Editing a minibinder against a DUF6879 protein

The target is a DUF6879 domain-containing protein from Amycolatopsis. Its site combines a strand edge, a cluster of arginines and several nonpolar patches, and it is approached here by a 64-residue minibinder. All structures and outcomes below come from computation, with none measured by experiment.

Target sequence: MQQVEESEEAGSELSSPTEYLDLMSFKRTSFRLQLLQTYRVRSERAAFEQFIREGTYDVPLDDPRLARQREHLCGGRVLQRVQVVVPPVSDYLRFSFGYFRHFAEAGEDIRILEASRYSAIGLPDHDFVLLDDEVVIKLRHSSEDGQPTSREPLVNVDVAKFRGYRDRALEAAIPFDEYVARLSN

Starting binder: RIVLENNPDDEPDDDQEEGLLKLAVALVKVGKKKGDPDAKERIQKAFEEFKKENGSKPFTLRID

Each variant is compared with the parent sequence, meaning the best design so far. Edits always refer to the binder.

1. Leu27, in the binder's first helix, packs against the target's Pro153. Suppose we introduce L27A: what happens to binding? It is predicted to increase, and this becomes the parent sequence. Alanine still reaches Pro153, while the binder's Ala26 gains the target's Leu14. The contact at position 27 does not explain the gain, though the helix may settle a little differently.

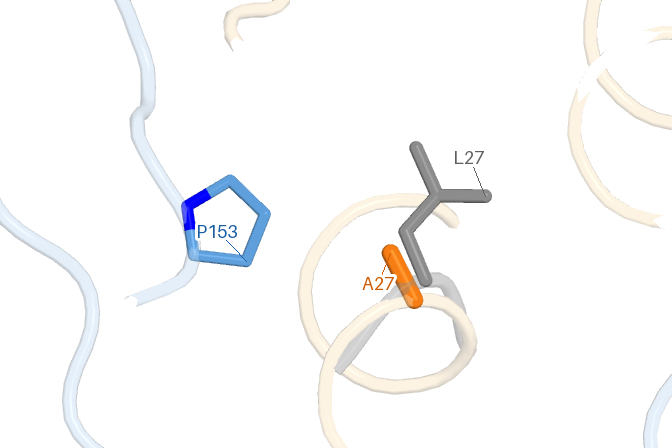
L27A beside the target's Pro153, with the old side chain gray, the new one orange and target residues blue. The close-ups each come from a single predicted structure, whose polar contacts are dashed; the text counts only contacts that most of the models share.

2. Strand residue Asn6 hydrogen-bonds to the target's Pro148, Thr149 and Arg151, Lys32 bonds to its Glu134 backbone, and Asn54 has no steady partner. Is N6F/K32R/N54F predicted to bind more strongly? Yes, and all three edits carry forward. Phe6 lies along target residues 148 to 151, Arg32 adds backbone bonds to Leu154 and Val155, and Phe54 meets the target's Leu21. Broader packing and extra hydrogen bonds could both contribute.

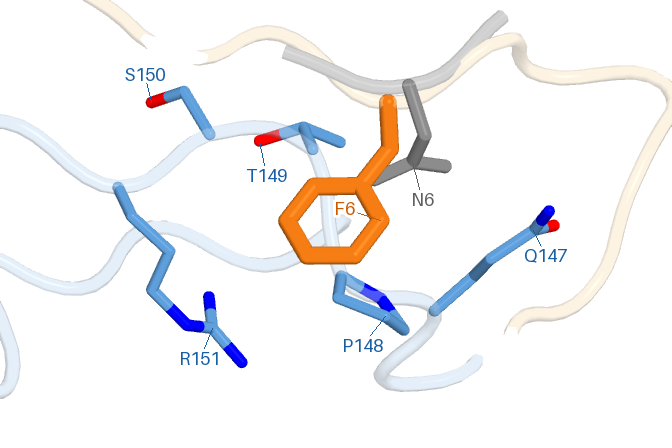
N6F with target residues Gln147 through Arg151.

3. In the first helix, Leu20 grazes the target's Arg151, Lys22 contacts its Leu21, and Ala24 packs on its Ile137 and Pro153. Is L20Q/K22E/A24R harmful or helpful? Very harmful, by prediction: no reliable bound arrangement emerges. Forcing arginine's charge against a nonpolar patch is one possible cause, but the edits cannot be separated.

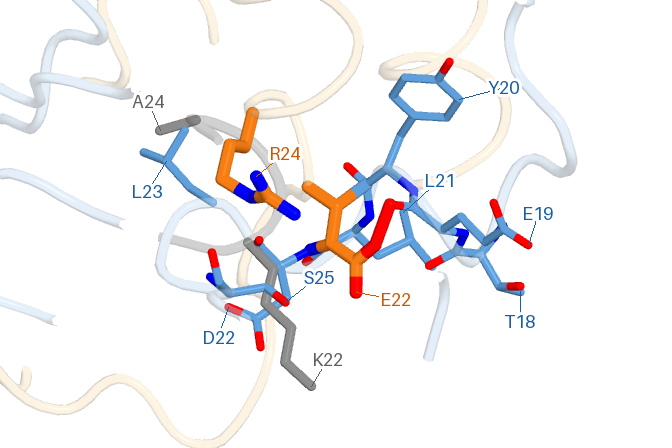
K22E and A24R with target residues Thr18 through Leu23, and Ser25.

4. Lys22 packs on the target's Leu21 and bonds to its backbone. Does K22D alone loosen the binder's hold? No, the modelled hold is about the same, and the parent sequence stays. Aspartate bonds to the target's Ser25 backbone instead, so one contact may substitute for another.

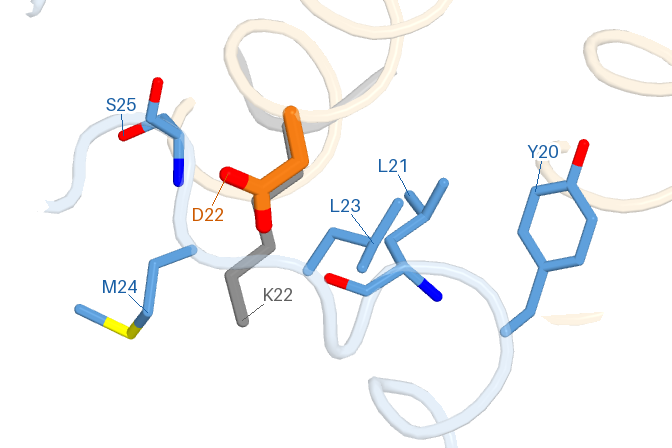
K22D with the target's Tyr20, Leu21, Leu23, Met24 and Ser25.

5. Loop residue Glu11 forms salt bridges with the target's Arg40 and Arg45 and contacts Arg42. Would you call E11D affinity-enhancing, affinity-reducing or affinity-neutral? Neutral, as computed, and it is not kept. Aspartate preserves both bridges and adds a bond to the target's Gln147, suggesting that either acid can serve.

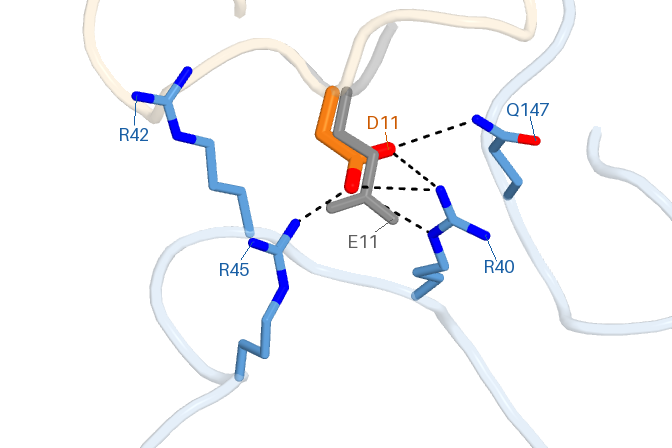
E11D among the target's Arg40, Arg42, Arg45 and Gln147.

6. Loop residue Asn7 brushes the target's Gln147, and helical Leu23 packs on its Tyr20. What happens to binding with N7E/L23A? Predicted binding decreases. Glu7 finds no steady partner and Ala23 hardly reaches the tyrosine, so lost nonpolar packing is a plausible contributor.

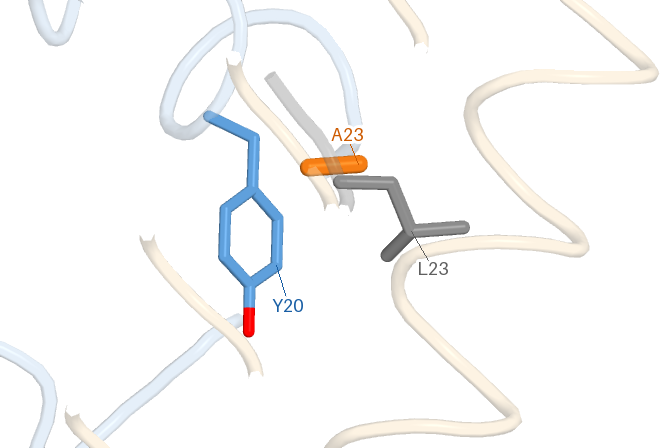
L23A beside the target's Tyr20.

7. Leu4 pairs backbone to backbone with the target's Arg151, and Ala26 rests on its Leu14. Is L4V/A26G expected to bind more strongly? No, it appears to bind more weakly. Val4 keeps the pairing, but Gly26 has no lasting contact. Glycine also tends to destabilize helices, which may add to the cost.

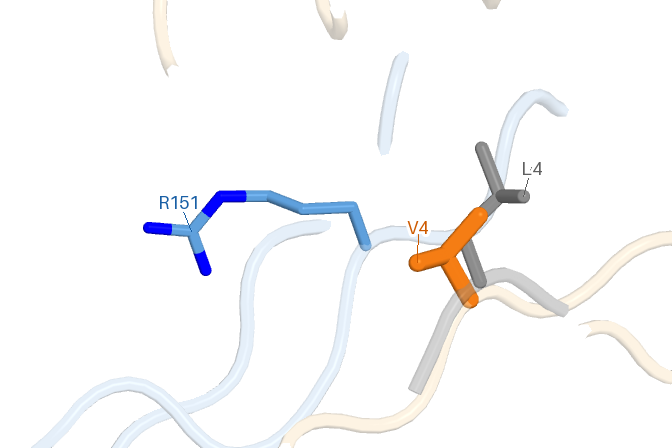
L4V beside the target's Arg151.

8. Ala24 sits on the target's Ile137 and Pro153, while Ala27 only skims Pro153 and Val155. Is A24Y/A27M harmful or helpful? Neither, the prediction suggests, so the parent sequence stands. Tyr24 adds packing on the target's Arg151 and Met27 remains peripheral, but the binder's Glu11 loses its salt bridges. There seems to be room for bulk here, without net benefit.

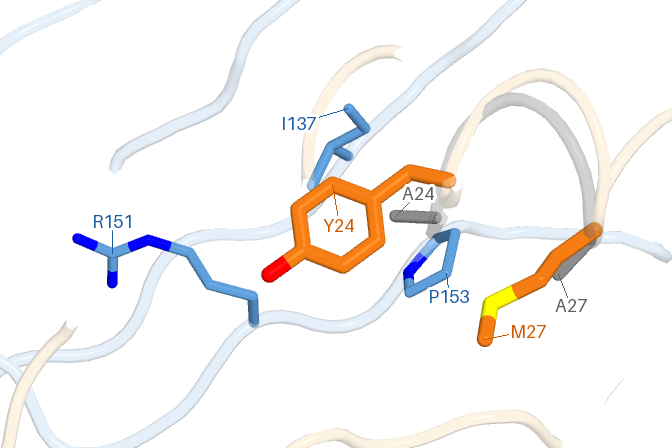
A24Y and A27M with the target's Ile137, Arg151 and Pro153.

9. Asp13 packs on the target's Arg42, Glu18 lies near its Ser25 and Arg68, and Ala26 touches its Leu14. Does D13A/E18D/A26V reduce the hold? Yes, the computed hold is reduced. Asp18 gains a salt bridge to Arg68 and Val26 keeps Leu14, but Ala13 mostly leaves Arg42. The binder's Leu23 also loses the target's Tyr20, perhaps outweighing the new bridge.

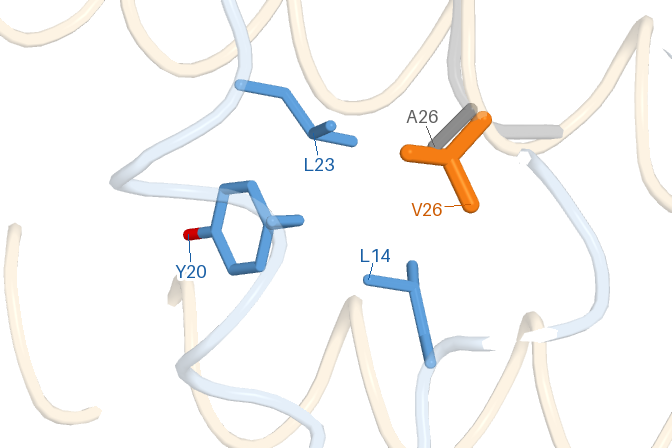
A26V with the target's Leu14, Tyr20 and Leu23.

10. Glu17 forms a salt bridge with the target's Arg151, and Phe54, in the second helix, packs on its Leu21. How would you classify the effect of E17D/F54L on affinity? Strongly reducing, in the model. Asp17 keeps the bridge, whereas Leu54 loses steady contact. That points toward the missing aromatic ring, although neither edit is tested alone.

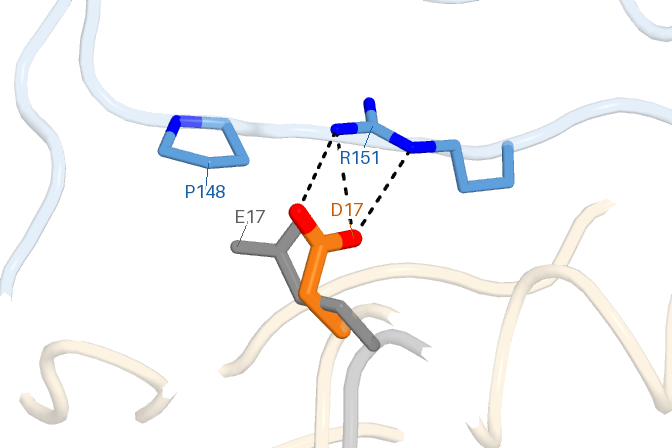
E17D with the target's Pro148 and Arg151.

11. Leu23 packs on the target's Tyr20, and Glu53 only just reaches its Leu21. Suppose we introduce L23F/E53I: what happens to binding? It is predicted to increase, giving a new parent sequence. Phe23 stays on Tyr20, now joined by the binder's Lys22 and Ala26, and Ile53 packs on the target's Thr18. Together, the edits probably cover this patch more fully.

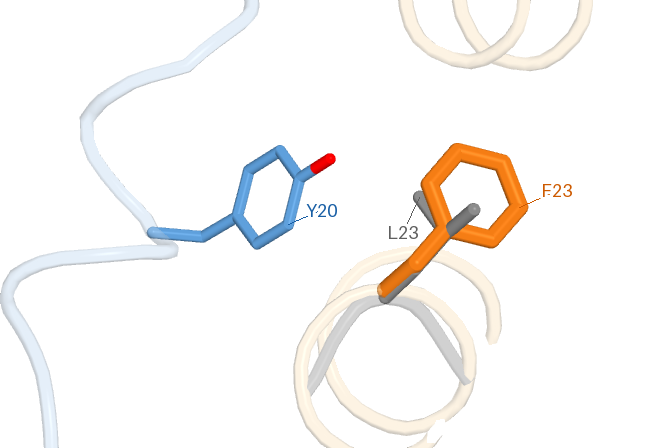
L23F beside the target's Tyr20.

12. Leu4 pairs with and packs on the target's Arg151, Asp14 hydrogen-bonds to its Ser43, and Phe50 grazes its Tyr20. Is L4S/D14F/F50W predicted to bind more strongly? No, far more weakly. Ser4 retains only the pairing, Phe14 trades its hydrogen bond for packing on the target's Ser43, Pro64 and Arg65, and Trp50 has no steady partner. The added packing apparently cannot repay the losses.

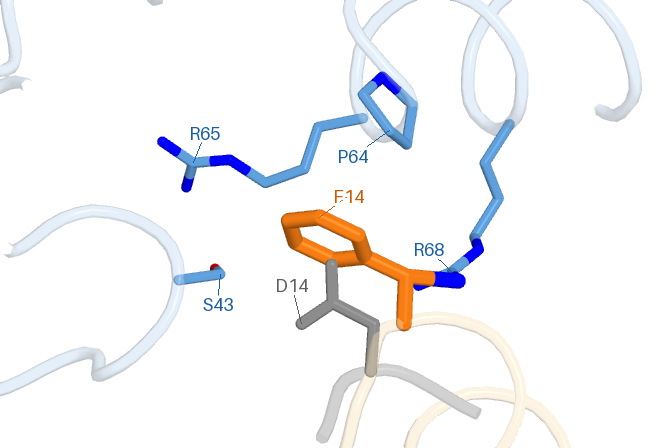
D14F with the target's Ser43, Pro64, Arg65 and Arg68.

13. Val28 packs on the target's Val135 and Pro153, while Gln16 and Phe50 lightly touch its Arg42 and Tyr20, respectively. Is Q16Y/V28Y/F50H harmful or helpful? Very harmful, according to the prediction. Tyr16 makes no steady contact, His50 meets the target's Leu21, and Tyr28 spreads across both neighboring stretches of the target, including Glu134 and Val155. Those additions do not explain the drop. Crowding is possible, as is disturbance of the binder's own fold on replacing Phe50.

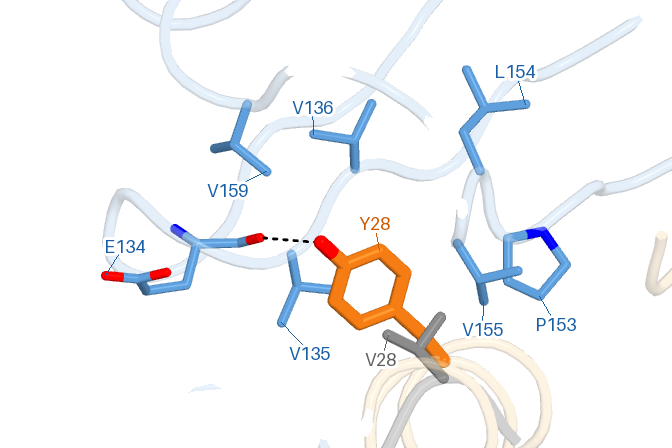
V28Y with target residues Glu134 through Val136, Pro153 through Val155, and Val159.

14. Pro8 makes a backbone bond to the target's Gln147, Glu17 now only grazes its Arg151, and the binder's Leu21 packs on its Ser25. Does P8K/E17R/L21A loosen the hold? Yes, the predicted hold weakens. Lys8 loses the bond, Ala21 retreats from Ser25, and Arg17 lies near the target's Arg65. Lost contacts and charge repulsion may both matter.

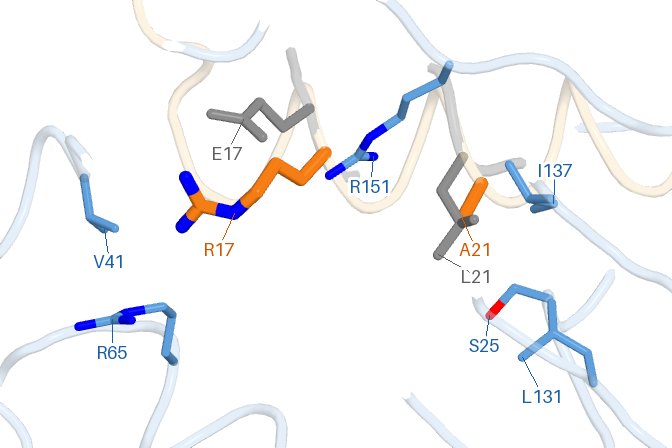
L21A and E17R with the target's Ser25, Val41, Arg65, Leu131, Ile137 and Arg151.

15. The binder's Leu21 rests on the target's Ser25, and Val25 skims Ser25, Leu131, Val135 and Ile137. Is L21V/V25A affinity-enhancing, reducing or neutral? Reducing, as modelled. Both smaller side chains touch this largely nonpolar surface only faintly. As in variant 14, shortening the leucine may leave space unfilled.

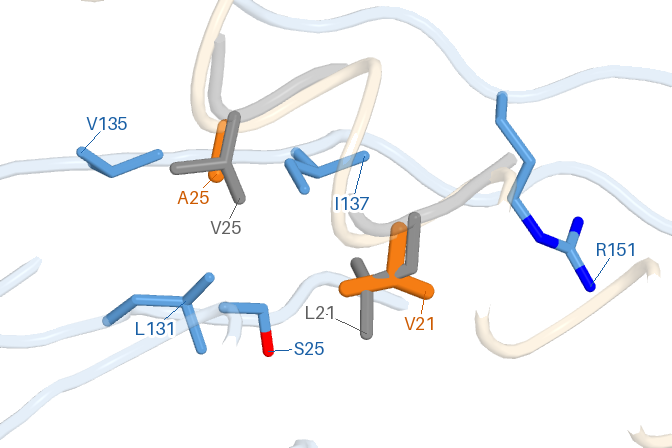
V25A and L21V with the target's Ser25, Leu131, Val135, Ile137 and Arg151.

16. Strand residue Ile2 packs on the target's Pro153 and Val155, Asp13 now brushes its Arg42, and Glu18 lies near its Arg68. What happens to binding with I2M/D13E/E18R? Predicted binding falls sharply. Glu13 gains a salt bridge to Arg42, but Met2 loses Val155 and Arg18 brings positive charge close to Arg68. Repulsion and thinner packing are likely contributors.

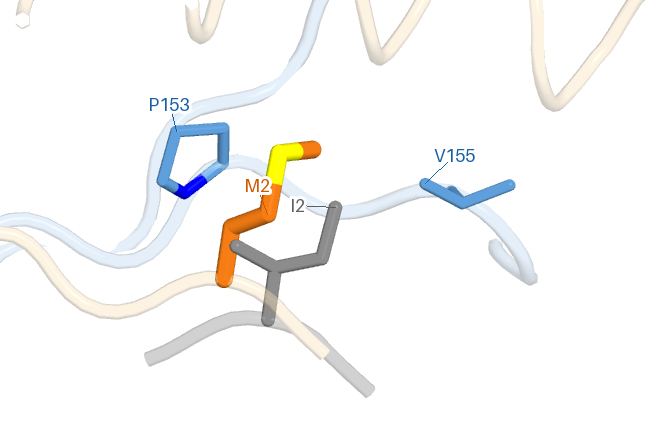
I2M with the target's Pro153 and Val155.

The best design is variant 11, carrying N6F/L23F/L27A/K32R/E53I/N54F. It is predicted to bind far better than the starting binder, with a confidently modelled interface.

Final binder: RIVLEFNPDDEPDDDQEEGLLKFAVAAVKVGRKKGDPDAKERIQKAFEEFKKIFGSKPFTLRID

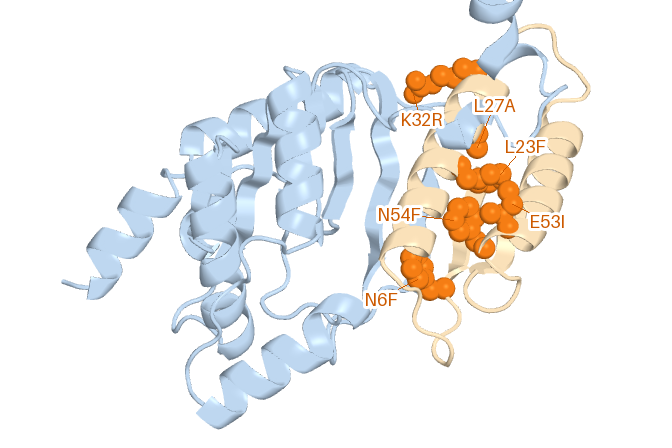
The final complex, with the target pale blue, the binder pale orange and side chains that differ from the start as orange spheres.

So what does this target want? The predictions favor a binder strand paired with the target's Thr149 and Arg151, with Ile2, Leu4 and Phe6 supplying packing. They favor aromatic rings at binder positions 23 and 54 and isoleucine at 53, covering the target's Tyr20, Leu21 and Thr18. Around the target's Pro153, alanine suffices at binder positions 24 and 27, with valine at 28 and Arg32 bonding to nearby target backbone. The target's arginine cluster suits either acid at binder position 11, with Asp14 bonding to Ser43 alongside.

The predictions disfavor variants that shrink binder positions 4, 21, 23 or 54, replace Ala26 or Phe50, or put arginine at 17, 18 or 24. Most of this evidence comes from combined edits, so the verdict on any single position remains tentative.